# Minibinder interface with an Acinetobacter JAB domain protein

The binder covers a surface of the target, a JAB domain-containing protein from Acinetobacter, made up of a long loop, several helical stretches and a few strand residues. Lysines and arginines lie across it, interspersed with hydrophobic and polar side chains. The 86-residue binder meets this surface with an N-terminal loop and three helices.

Target sequence: MHDEYFQISFNDLDLSISKSVYDLWLKFRQINHYDTEACGVLIGTKDFANNHYCIESVTVPMSKEIRTKYSFTMKDRRHQQIVDKAYLDSNGTSIYLGTWHSHPQAIPIPSHIDYEDWQRCLKRNPDRNLFFIIIGLEQIKIVIHMNDEFMDRSLLIENKDI

Starting binder: VNYVFDYDELDDEELAKIVKGRVEVLGEDEDLLELFKALVKLYREAKEEGDDDQEWLKRYMKAFAELVKEKNPELYKEIIEFLEEQ

Folding the sequences together gives this model.
């Protein structure tokens, strides 16, 4: 078995992102002029002993999403169904860890609507930290809500990864 | 225990707030038209399949129409005419 992870630290919280998820996100970059915003949810695990999260898989856009170049509404019930199945199949160790979507910019900047959407996600799942990920053309922005504020990190998309 | 969505629980006021956010990030009439075309396509698919999403999509389109009414009255008219034909 050959697993590779990207590591990101937020003070005392660590996040690993599987290479397979990273490679999948590169396919959803809005490279072409009329590419629409892609979206999905994050699925993975938390190691409570080490405050370490691992994003193992994601869902991808499905047929009922409302998508334009600058906007999306994630509507397809299969996103929820996939999360529910992962949770059941893992006996509760694989969980919903947040959302991802794409932006057409090289360096993604969250909009006020992104923050409002994320606040609703946090309200629905008050028992955990959630990650909110924006896939730009040249960078991936990783956002978390900690200590009553949002903070972020960036992962550079390197030419060797394309 | 894992709550991805709350859209089944949204009343019209809550849905309108979400739609407002989606419309406000669209800066040009071409982007607004693209949103309308996406909604029409999804509505026709839902109607063909007998999917209950058709009612939700009509609510979305009504909220969208009200948001563009003053700034894009031609698009408003197109949305309303589409809804009346359904």
């Amino acid at each position: 078995m050959h697993d590779e992870y990207f590591q990101i630290s937020f003070n005392d919280l660590d996040l690993s992102i599987s290479k397979s998820v990273y490679d999948l996100w590169l396919k959803f970059r809005q490279i072409n002029h009329y590419d629409t915003e892609a979206c999905g949810v994050l699925i993975g695990t938390k190691d409570f002993a080490n405050n370490h999260y691992c994003i193992e898989s994601v869902t991808v856009p499905m047929s009922k999403e409302i998508r334009t170049k600058y906007s999306f509404t994630m509507k397809d019930r299969r996103h929820q169904q996939i999360v529910d199945k992962a949770y059941l199949d893992s006996n509760g160790t694989s969980i919903y860890l947040g959302t991802w979507h794409s932006h057409p910019q090289a360096i993604p900047i969250p909009s006020h609507i992104d923050y409002e959407d994320w606040q609703r996600c946090l309200k629905r799942n008050p028992d955990r930290n959630l990650f909110f990920i924006i896939i730009g053309l040249e960078q991936i922005k990783i956002v978390i809500h900690m200590n009553d504020e949002f903070m972020d990190r960036s992962l550079l998309i390197e030419n060797k990864d394309i | 225990v894992n709550y991805v969505f709350d859209y089944d629980e949204l009343d019209d006021e809550e849905l309108a707030k979400i739609v407002k956010g989606r419309v406000e990030v669209l800066g040009e009439d071409e982007d607004l038209l693209e949103l309308f075309k996406a909604l029409v396509k999804l509505y026709r698919e839902a109607k063909e399949e007998g999917d209950d999403d058709q009612e939700w999509l009509k609510r979305y389109m009504k909220a969208f129409a009200e948001l563009v009414k003053e700034k894009n009255p031609e698009l408003y008219k197109e949305i309303i005419e589409f809804l009346e034909e359904q």

All structures and reported effects come from computation rather than measurement. Each variant is compared with the template, meaning the best design so far. Edited positions always belong to the binder, and their partners are marked as target residues.

## The N-terminal loop and helices 1 and 2

For V4→N + F5→L, the model says the interface weakens greatly. In the template's N-terminal loop, V4 rests against target Q80, V83 and Y96, while F5 lies along target M74, K75, D76, H79 and Q80. The variant has no reliable placement on the target. A polar amide at position 4 and a smaller side chain at position 5 may both spoil the packing, and their effects cannot be separated.

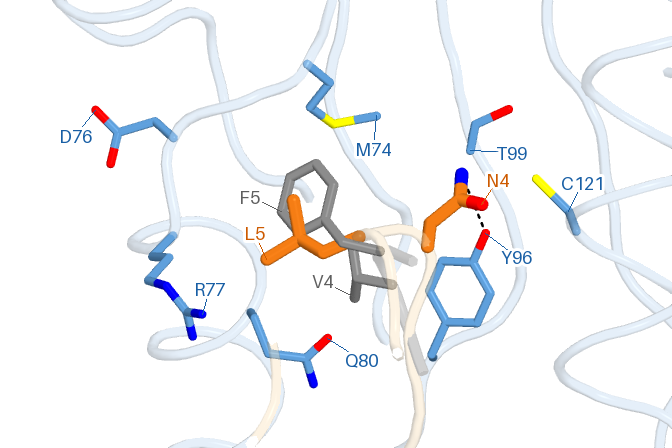
V4→N + F5→L near target M74, Q80 and Y96, with old side chains in gray, new ones in orange and target residues in blue. In every panel, a dashed line is a polar contact in that particular model; some don't hold up in repeat predictions, and the text doesn't count them.

The predicted effect of R22→K + L39→R is much weaker binding. R22, in helix 1, forms a salt bridge with target D117 and hydrogen bonds to target T73 and the F72 backbone. L39, in helix 2, touches target I66. No dependable complex emerges. Lysine keeps the charge but may be unable to span arginine's several partners, and the other edit puts a charge against a hydrophobic residue.

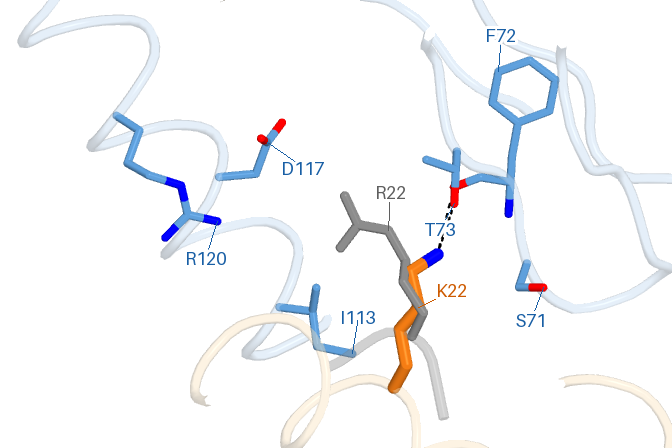
R22→K beside target F72, T73 and D117.

N2→D + F5→W is annotated as strongly reducing predicted affinity. N2 packs against target V83 and Y96 and hydrogen bonds to target R128 and the Y96 backbone. Aspartate has no side-chain hydrogen-bond donor, and tryptophan may be too bulky for the space F5 fills. Both explanations are tentative, since the model cannot place this variant with confidence.

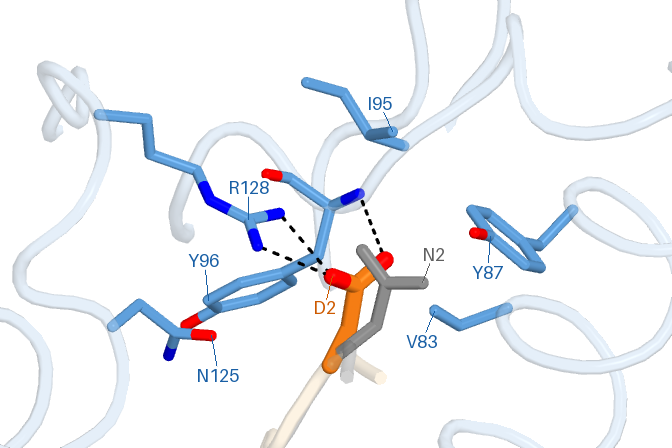
N2→D among target V83, Y96 and R128.

E34→L + L42→Y reads as a large loss for predicted binding. Both positions are in helix 2, where E34 leans on target T68 and L42 on target K64 and I66. The binding arrangement becomes uncertain. Tyrosine could crowd the target loop, or leucine could be a poor substitute for glutamate beside a polar residue.

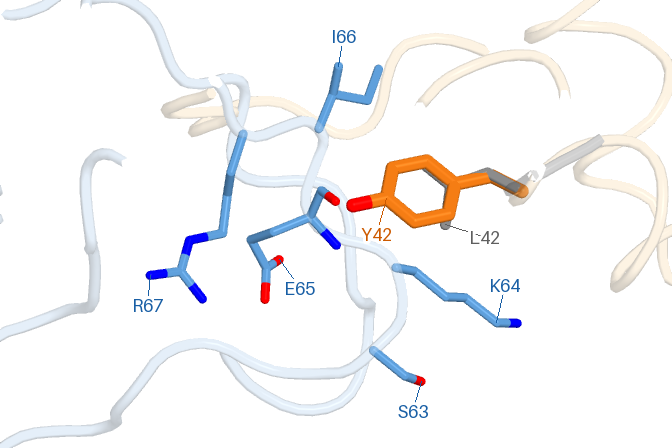
L42→Y laid onto the earlier design's pose, near target K64 and I66.

Set against the template, V4→S + Y7→E is far inferior in modelled binding. Y7, also in the N-terminal loop, packs against target K75 and R77 and hydrogen bonds to R77 and the K75 backbone. Glutamate suits those charges in principle but lacks the ring's broad surface, while serine again makes position 4 polar. No convincing pose results, and the starting design remains the template.

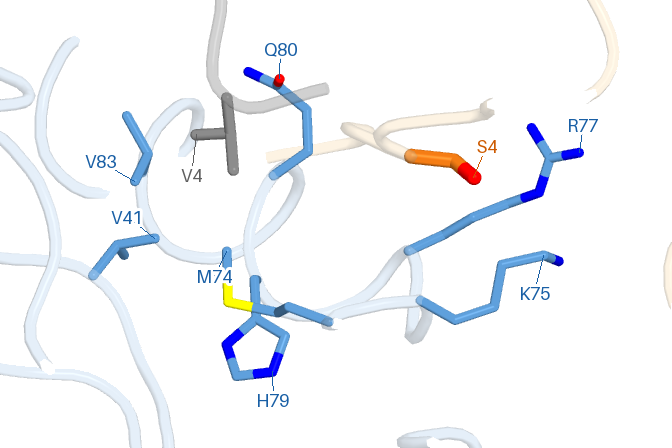
V4→S laid onto the earlier design's pose, near target V41, Q80 and V83.

## The loop beside target R124

With Y3→D + D31→K, the model says the interface strengthens. The loop's D3 keeps the tyrosine's packing against target R124 and its backbone hydrogen bonds to target R124 and N125, and adds a salt bridge to R124. K31, in helix 2, touches target Y70 just as D31 does. Elsewhere, the binder gains contacts with target I95 and I113, and its Y7 takes over from Y60 in packing against target T73. The new charge pair is a plausible source of the gain, though it is not tested alone. Both edits enter the template.

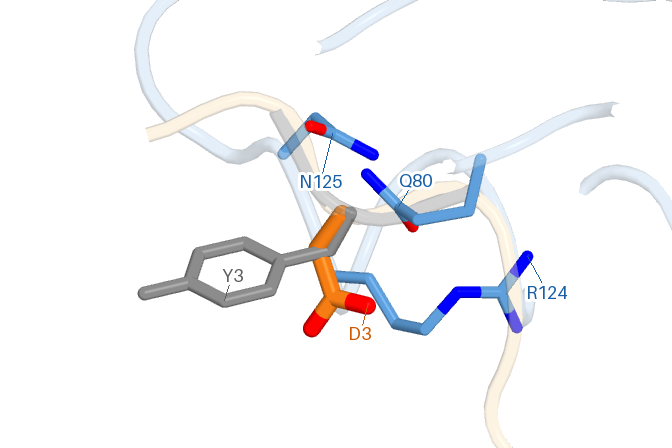
Y3→D next to target R124 and N125.

D6→E + E24→A is predicted to make binding much weaker. In this template, the loop's D6 only grazes target R124, and E24 in helix 1 only grazes target H112. The longer E6 packs against R124, A24 has no lasting partner, and binder R22 loses touch with target I113. These small shifts do not account for so large a drop.

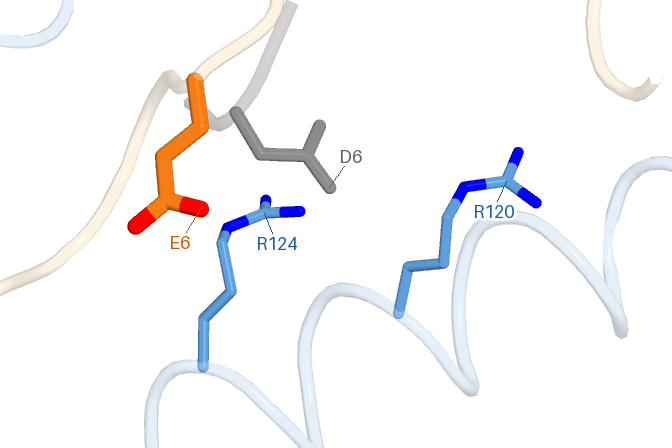
D6→E near target R120 and R124.

## The basic patch and the contacts around it

The annotation for D8→G + Y60→D is a sharp reduction in predicted affinity. D8, in the N-terminal loop, forms salt bridges with target K75 and R77, and Y60, in helix 3, covers target I66. The variant finds no trustworthy pose. Glycine removes the acid and may loosen the loop, while aspartate is a poor partner for isoleucine, so either edit could be responsible.

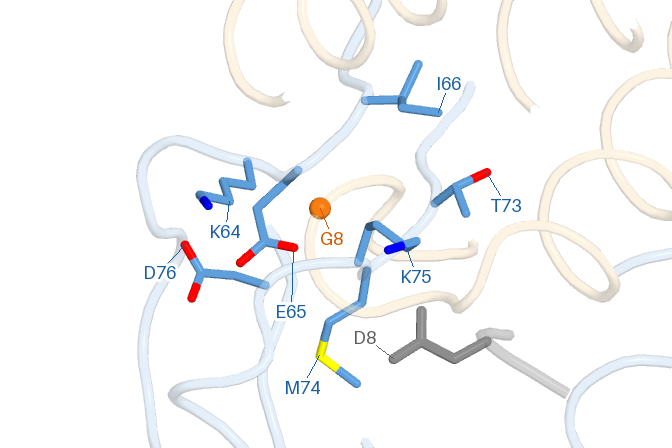
D8→G laid onto the earlier design's pose, near target M74, K75 and D76.

L35→N + D53→E looks like a major loss for modelled binding. In helix 2, N35 still touches target T68, as the leucine does. In helix 3, D53 forms salt bridges with target K64, K75 and R77, whereas E53 keeps the last two and merely packs against K64. Binder L26 also shifts from target Y70 to S71. Most contacts survive, leaving the size of the loss unexplained.

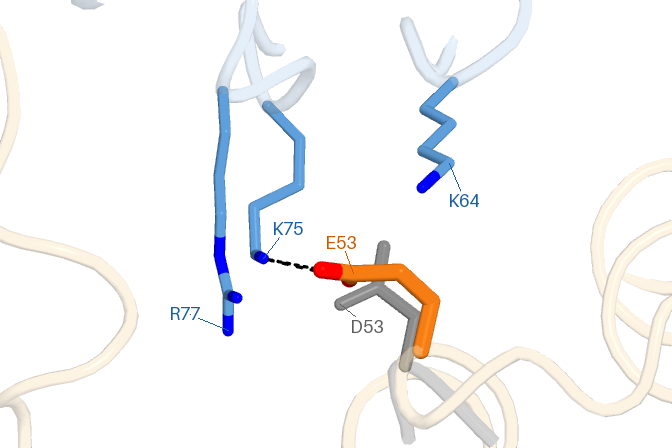
D53→E facing target K64, K75 and R77.

Compared with the template, K31→D + W56→F is superior in predicted binding. Position 31 returns to its starting residue and now only brushes target Y70. In helix 3, F56 keeps the tryptophan's contact with target K75 but gives up target I66, which binder L57 now reaches. The smaller ring may let the helix settle differently. The contacts give no clear reason for the gain, however, as packing on target I113 and the salt bridge from binder D53 to target K64 are lost. Both edits carry forward.

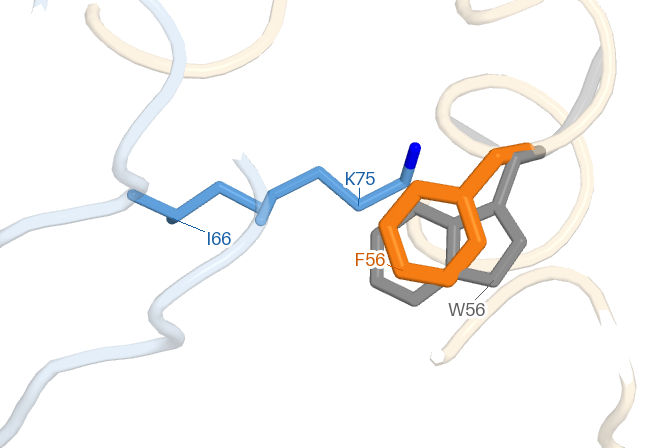
W56→F beside target I66 and K75.

According to the model, R22→P + D53→A greatly weakens the interface. Proline cannot reproduce the arginine's bonds to target F72, T73 and D117, and it tends to disrupt a helix. Alanine removes the charge that pairs with target K75. With both polar anchors gone, the model offers no credible complex.

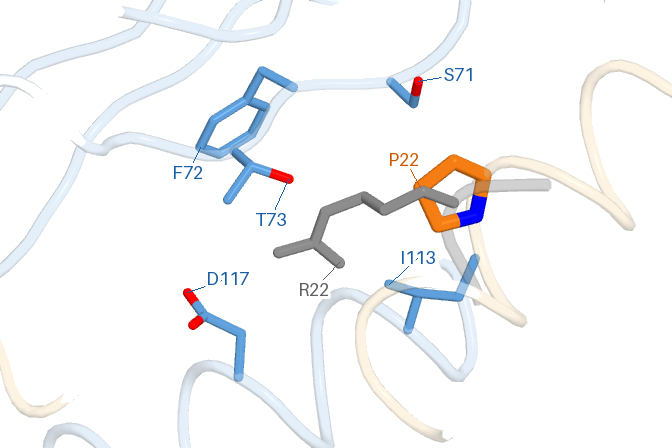
R22→P near target F72, T73 and D117.

The likely effect of E9→Q + R22→L is that predicted binding gets far weaker. Neither E9 nor Q9, in the N-terminal loop, has a steady target partner here. L22 still packs against target S71 but loses both hydrogen bonds and the salt bridge to target D117. Binder V25 regains target I113, while binder L57 leaves target I66. The missing polar network is the likelier cause, although position 9 could matter indirectly.

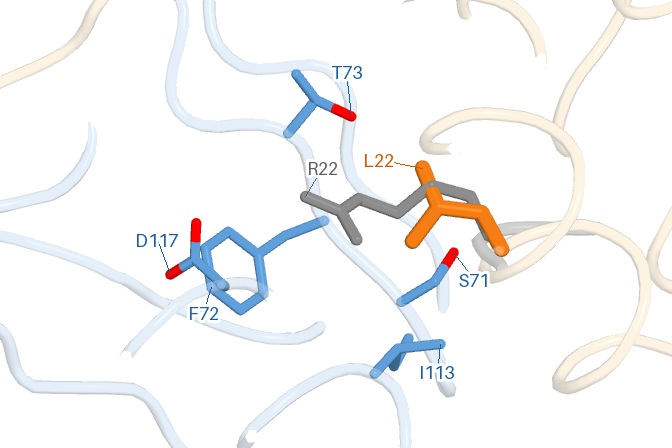
R22→L near target S71, T73 and D117.

## The long target loop and its surroundings

L26→E + L57→Y is annotated as enhancing predicted affinity. In helix 1, L26 packs against target Y70, whereas E26 hydrogen bonds to target T68 and S71, whose hydroxyls suit a carboxylate. In helix 3, Y57 keeps the leucine's contact with target I66, adds packing against target K75 and hydrogen bonds to the target K64 backbone. Helix 1 also picks up contacts with target H112 and I113. Each edit adds polar bonding to the long loop, so they may share the credit. Both join the template.

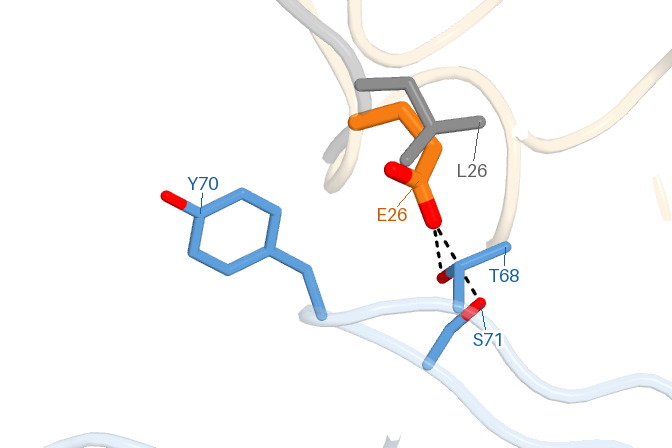
L26→E beside target T68, Y70 and S71.

V1→T + L35→R comes out as a loss for predicted binding. At the N-terminus, T1 keeps the backbone hydrogen bond to target R128 but loses the valine's packing against target Y87. R35 stays on target T68 and adds a hydrogen bond to target S71, while binder V25 replaces D31 against target Y70. The new bond may not repay the lost hydrophobic contact or the cost of fitting a charged side chain at position 35.

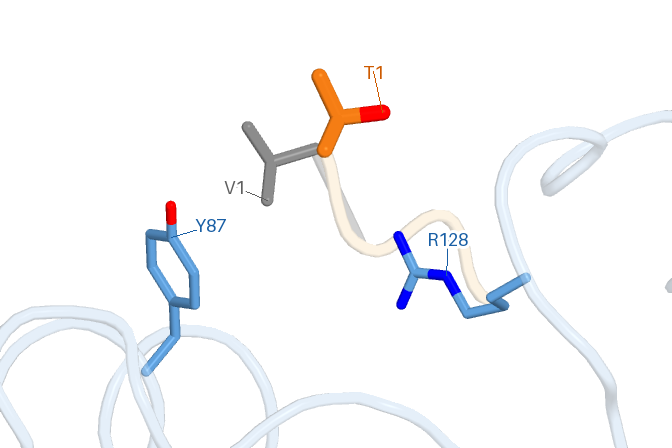
V1→T near target Y87 and R128.

Set beside the template, R22→Q + L39→F is predicted to bind far more weakly. Q22 preserves the hydrogen bonds to target F72 and T73 but loses the salt bridge to target D117 and the packing against target I113. F39 still touches target I66, though binder Y60 no longer does. Hydrogen bonds alone may be insufficient at position 22, or the larger ring may crowd its neighbors.

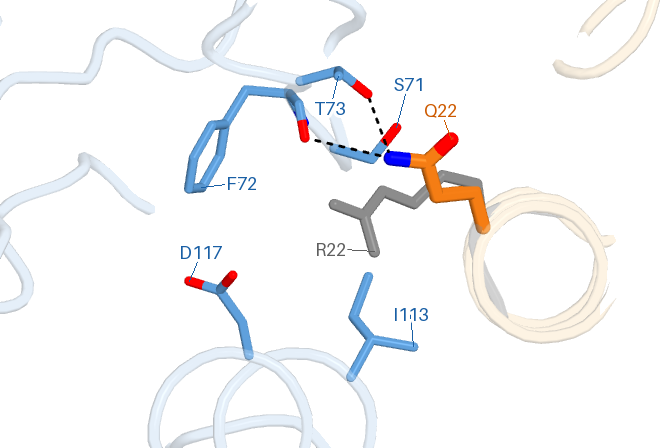
R22→Q near target T73, I113 and D117.

## The whole interface

The best design carries Y3→D + L26→E + W56→F + L57→Y. It has a confidently modelled interface and is predicted to bind far better than the starting design.

Final binder: VNDVFDYDELDDEELAKIVKGRVEVEGEDEDLLELFKALVKLYREAKEEGDDDQEFYKRYMKAFAELVKEKNPELYKEIIEFLEEQ

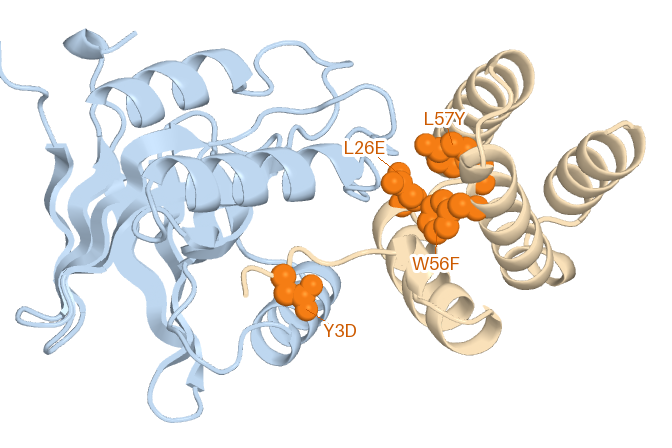
The final complex, with the target in pale blue, the binder in pale orange and side chains that differ from the start as orange spheres.

## What the target wants

The predictions favor acidic binder residues opposite the target's basic ones: D3 at target R124, and D8 and D53 at target K75 and R77. They also favor a hydrophobic V4 against target V41 and Y96, with V1, N2, F5 and Y7 retained around it. F5 ends up against target R120 and R124, so its starting contacts are not fixed.

Along the target's long loop, the favored arrangement has E26 bonding to target T68 and S71, L35 against target T68, and F56 against target K75. Binder L39, L42, Y57 and Y60 supply hydrophobic cover for target I66. Position 31 appears tolerant, since improved designs carry either charge there.

Arginine is the consistent preference at binder position 22, where it links target F72, T73, I113 and D117. Every variant replacing it, even with lysine, fares much worse in the model. The predictions also argue against polar residues at position 4, charges facing target I66, and replacing F5, L35 or D53. All edits come in pairs, so these preferences are inferences rather than isolated effects.